# A minibinder at the surface of FabI

The starting design was a 64-residue minibinder with two strands and two helices, lying across loops and helices of its target, the bacterial enoyl-[acyl-carrier-protein] reductase FabI.

Target sequence: MLNLENKTYVIMGIANKRSIAFGVAKVLDQLGAKLVFTYRKERSRKELEKLLEQLNQPEAHLYQIDVQSDEEVINGFEQIGKDVGNIDGVYHSIAFANMEDLRGRFSETSREGFLLAQDISSYSLTIVAHEAKKLMPEGGSIVATTYLGGEFAVQNYNVMGVAKASLEANVKYLALDLGPDNIRVNAISASPIRTLSAKGVGGFNTILKEIEERAPLKRNVDQVEVGKTAAYLLSDLSSGVTGENIHVDSGFHAIK

Starting binder: GVTEINILPSADDDYIEQQIKFLKERGIEVEDDKDDEDADISALIDRIIAGFLKLGIKVIIFNQ

The binder's first strand and helix met a hydrophobic patch formed by target F96, M99 and L102. Its aspartates paired with target R18, R40, K41 and R43, while its tail reached target Y147, Y157 and K164. All structures and binding effects described here were computed, not measured.

## The tail and second helix

The first candidate, S42→D + F62→Q, was in summary a neutral change in predicted binding. Binder D42 formed salt bridges with target K17 and R18. Binder Q62 lost the phenylalanine's packing against target V154 and I207 but hydrogen-bonded to Y147. Gains and losses may have cancelled, and the starting design remained the running best.

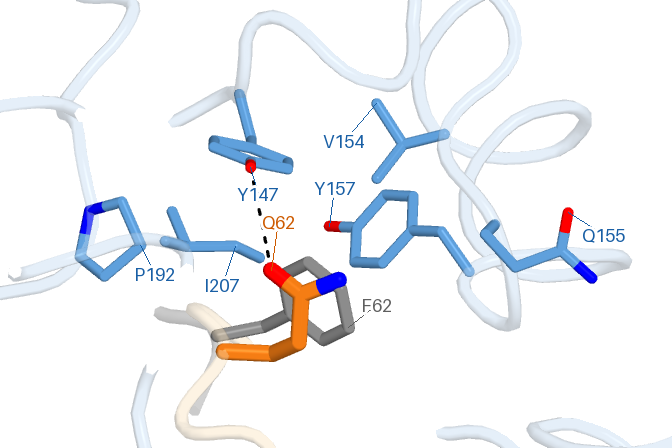
F62→Q near target Y147, V154, Y157 and I207, with the old side chain gray, the new one orange and target residues blue. The close-ups each come from a single predicted structure, whose polar contacts are dashed; the description keeps to bonds found in a majority of the models.

Swapping in I61→V + F62→N left predicted binding about equal, and neither change was kept. The shorter valine lost its packing against target T195, while the asparagine, like glutamine before it, hydrogen-bonded to target Y147. A tyrosine offers a hydroxyl as well as a ring, which may explain this tolerance for amides.

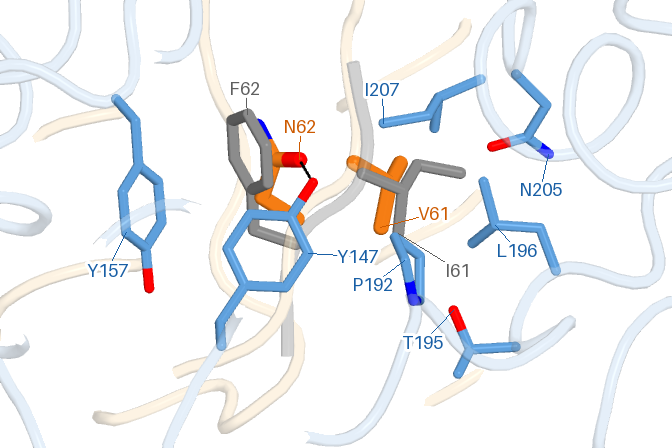
I61→V + F62→N beside target Y147, Y157 and T195.

As far as modelled binding went, I41→V + S42→D was neutral and was set aside. Binder V41 still touched target E47 but no longer N16 or R43. Binder D42 again paired with target K17 and R18, so adding salt bridges did not guarantee progress.

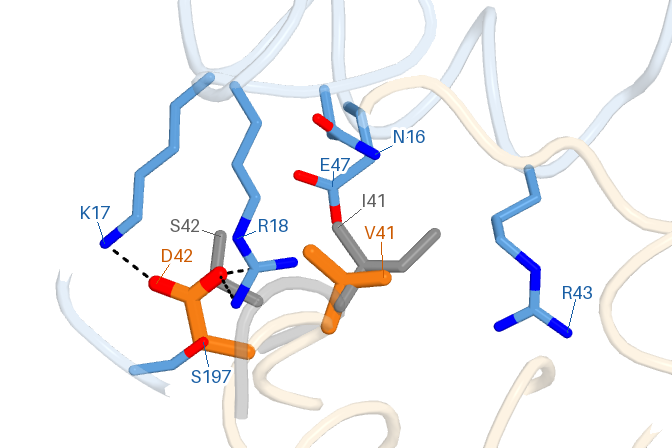
I41→V + S42→D near target K17, R18, R43 and E47.

## The two strands

With N6→L + K58→E, predicted affinity was far higher, and this candidate became the running best. Binder N6 had hydrogen-bonded to the backbone of target L102 and N156; leucine instead lay against M99 and L102, a nonpolar match. Binder K58 had only grazed target F204, whereas glutamate packed there and hydrogen-bonded to the backbone of N205 and T206, as a carboxylate readily does with exposed NH groups.

The binder also shifted, and its E4 formed a salt bridge with target R103. Both changes made chemical sense, but neither was tested alone.

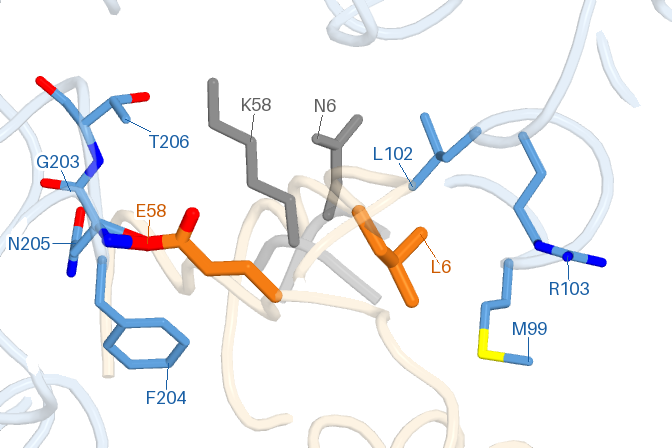
N6→L + K58→E with target M99, L102, F204, N205 and T206.

## The C-terminal residue

The prediction for D46→H + Q64→I amounted to a large setback. Histidine gave up the aspartate's salt bridge with target R18. Isoleucine rested on target A95, and its backbone hydrogen-bonded to target S93 in place of S19. The pose moved, and binder P9 lost its contacts with target A95 and M160. Either change could have been responsible.

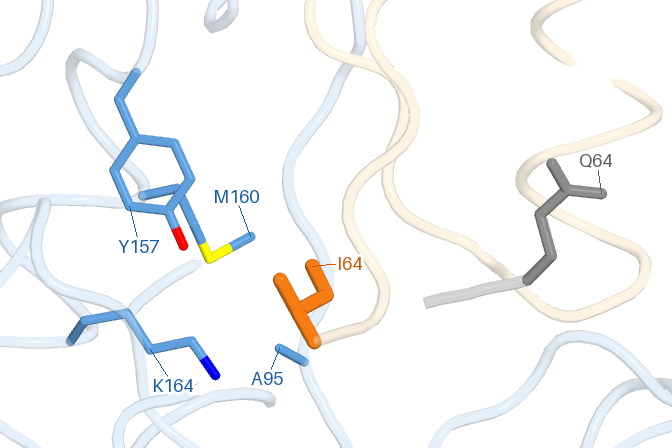
Q64→I near target A95, M160 and K164, with the old binder laid onto the new pose.

Introducing F52→I + Q64→Y made for a much weaker predicted binder. Binder F52 had leaned on target M99, but isoleucine found no lasting partner. Tyrosine occupied target A95, M160 and K164, while the pose shifted and binder P9 again left A95 and M160. The new tail may have competed with the proline for that surface.

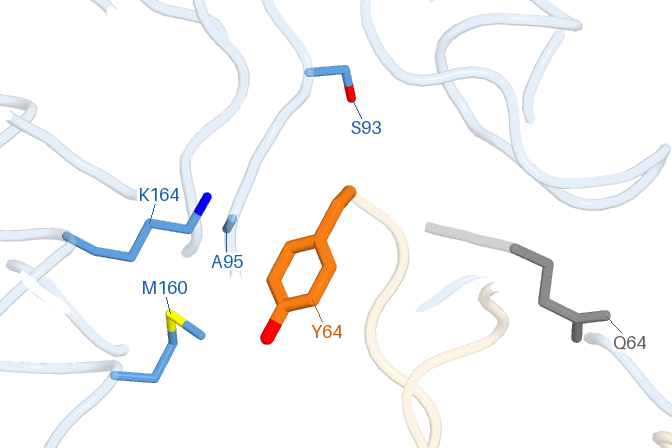
Q64→Y among target S93, A95, M160 and K164, with the old binder overlaid on the new pose.

For computed binding, A11→F + Q64→W was detrimental. Binder position 11 only brushed target A15 and N16 with either side chain. Tryptophan packed against target I20 and T145 through Y147, but the backbone hydrogen bond to S19 disappeared. These candidates suggested that the terminus disfavored large hydrophobic residues, although each carried a second change. The running best kept Q64.

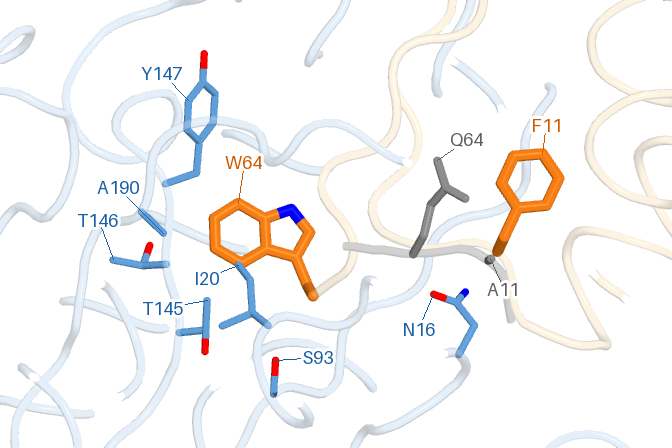
A11→F + Q64→W near target N16, I20, T145 and Y147, with the old binder overlaid on the new pose.

## The first helix and first strand

Candidate D13→E had higher predicted affinity than the running best and replaced it. Both acids lay against target K41 and R43, but glutamate exchanged the salt bridge with R43 for a hydrogen bond to that residue's backbone. Since the charge was unchanged, the benefit plausibly came from the reach of an extra methylene.

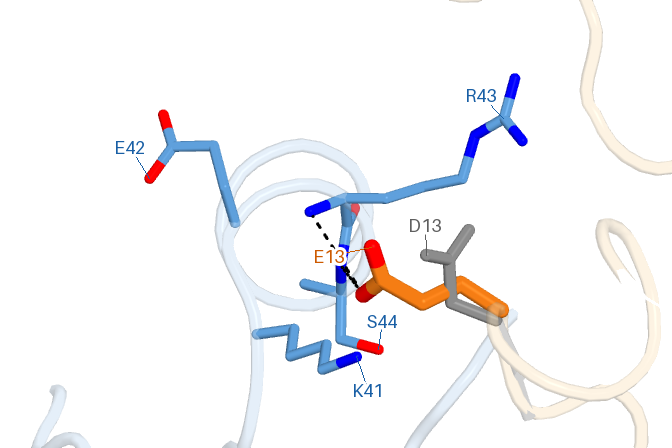
D13→E beside target K41, E42, R43 and S44.

Taken together, E13→R + Y15→F was a major predicted setback. Arginine lost the hydrogen bond to target R43's backbone and brought positive charge to an already basic patch. Phenylalanine still packed against target F96 and M99 but, lacking the hydroxyl, lost the bond to A97's backbone. Repulsion and the missing bonds may both have mattered.

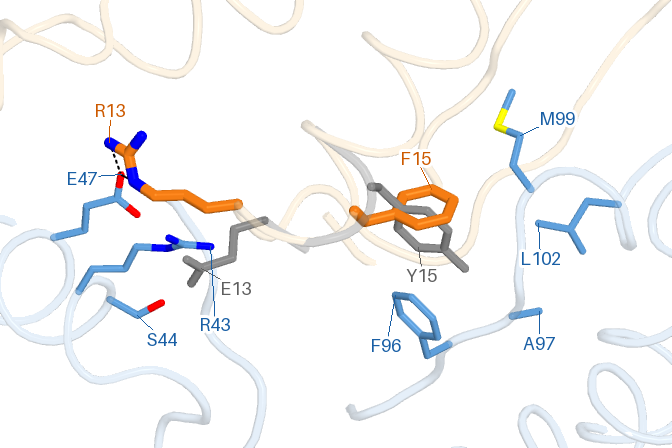
E13→R + Y15→F near target R43, F96, A97 and M99.

Substituting L6→S + I49→V weakened expected binding. Serine hydrogen-bonded to target L102's backbone, as the original asparagine had, but surrendered leucine's packing on M99 and L102. Valine withdrew from target V201. The result fitted a preference for hydrophobic bulk at binder position 6, without isolating it.

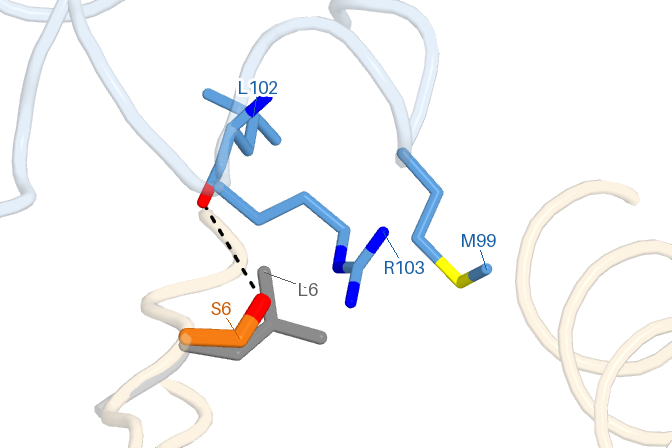
L6→S beside target M99, L102 and R103.

In terms of predicted binding, I5→T was neutral and was not retained. Threonine lay against target N156 just as isoleucine had, suggesting that either branched side chain could serve there despite their different polarity.

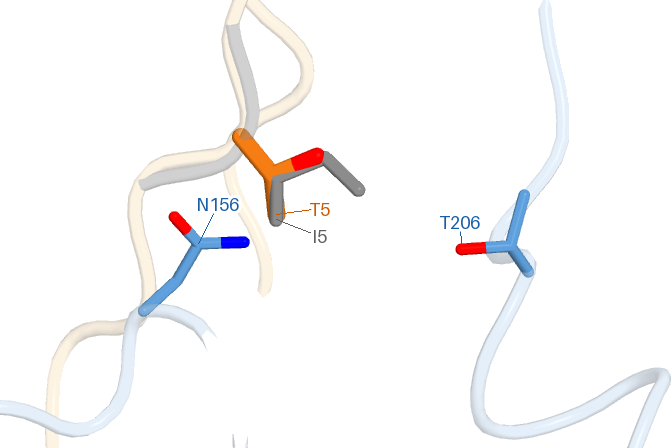
I5→T near target N156 and T206.

For Q18→M + F62→L, computed affinity was higher, giving a new running best. Binder position 18 traded a hydrogen bond to target M99's backbone for packing against F96, whose ring suits a flexible, nonpolar methionine. In the tail, leucine kept contact with target Y147, Y157 and P192 while releasing I207. An aromatic ring seemed unnecessary at binder position 62, though the gain could not be assigned to either change.

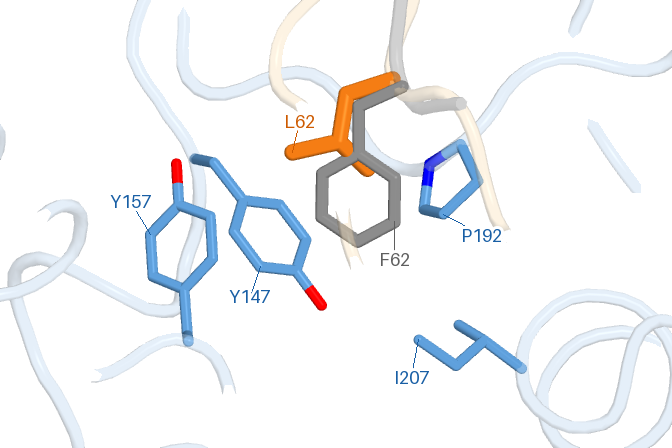
F62→L among target Y147, Y157, P192 and I207.

## The basic patches and neighboring loops

The verdict on D46→I was a predicted setback. Isoleucine preserved packing against target V201 but could form neither the salt bridge with R18 nor the hydrogen bond to S197. Made alone, this change pointed to the value of the aspartate's polar contacts, in agreement with the earlier histidine candidate.

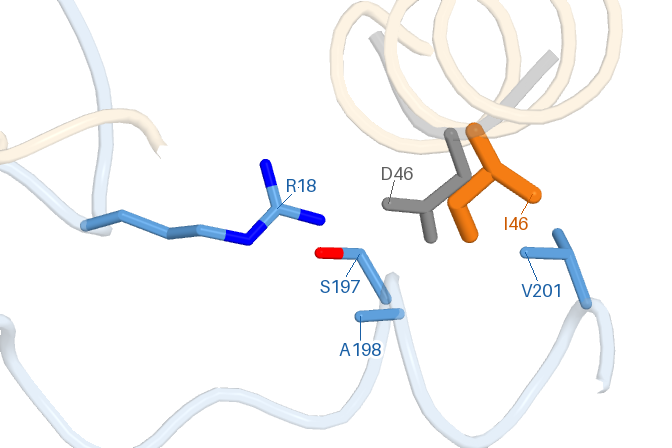
D46→I near target R18, S197 and V201.

Bringing in P9→F + D12→T left the design a far weaker binder in the prediction. Phenylalanine retained target A95 and reached T145 and K164, but lost M160. It also removed proline's restraint on the binder loop. Threonine abandoned the salt bridge with target R40 and merely skimmed F96. Altered loop shape, lost charge pairing or both could explain the drop.

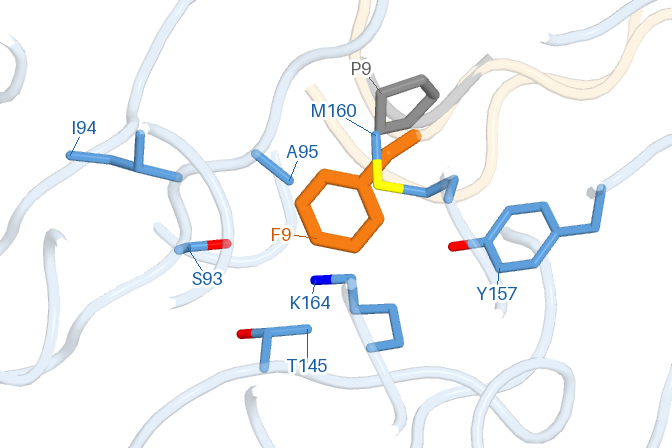
P9→F among target A95, T145, M160 and K164.

Where modelled binding was concerned, A50→M + E58→D was neutral and was not carried forward. Methionine reached target V201, while binder D46 lost its contact there. The shorter acid kept its hydrogen bonds to target T206 but let go of F204 and the N205 backbone. The T206 bonds may have sufficed, or the changes may have offset each other.

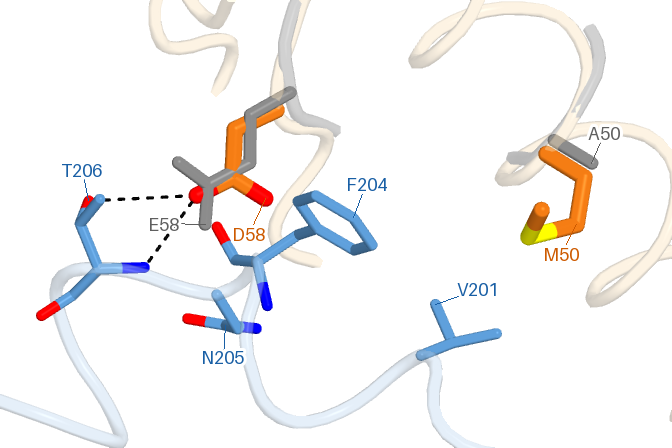
A50→M + E58→D beside target V201, F204, N205 and T206.

Candidate I41→V had predicted affinity similar to the running best, which stayed in place. Valine kept target E47 and exchanged R43 for N16. As in the earlier pairing with S42→D, this position appeared to tolerate a smaller side chain.

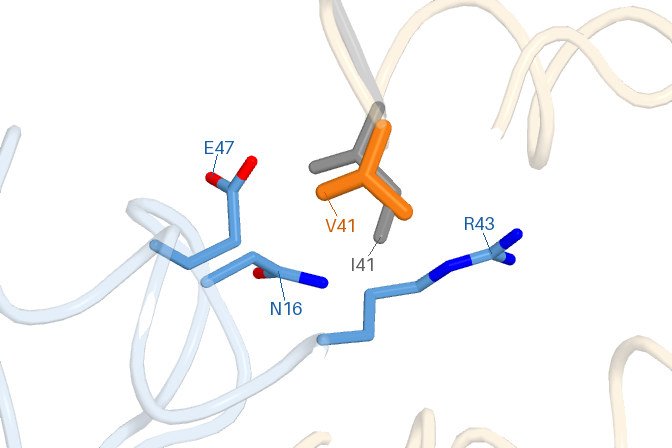
I41→V near target N16, R43 and E47.

## The whole interface

The overall best design carried N6→L + D13→E + Q18→M + K58→E + F62→L. It was predicted to bind far better than the start, and its interface was modelled with confidence.

Final binder: GVTEILILPSADEDYIEMQIKFLKERGIEVEDDKDDEDADISALIDRIIAGFLKLGIEVIILNQ

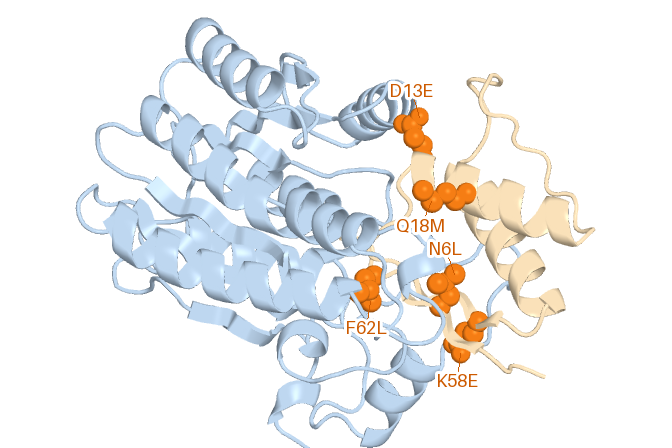
The final complex, with the target pale blue, the binder pale orange and side chains that differ from the start as orange spheres.

The predictions favored acids facing FabI's basic patches. The clearest evidence was for binder E13 beside target K41 and R43, and binder D46 between target R18 and S197, since both positions were changed alone. Binder D12 and D14 also paired with target R40, and either acid at binder position 58 engaged target T206.

Paired changes suggested a preference for binder L6, Y15 and M18 around target F96, M99 and L102, with the tyrosine also bonding to target A97's backbone. They likewise supported proline at binder position 9, leucine at 62 and glutamine at 64. Binder positions 5 and 41 tolerated smaller branched residues.

The predictions disfavored designs that removed the acid at binder position 12 or 46, reversed the charge at 13, dropped the hydroxyl at 15, made 6 small and polar, trimmed 49 or 52, or put bulky hydrophobic residues at 9 or 64. Except at position 46, those warnings rested on changes made in pairs.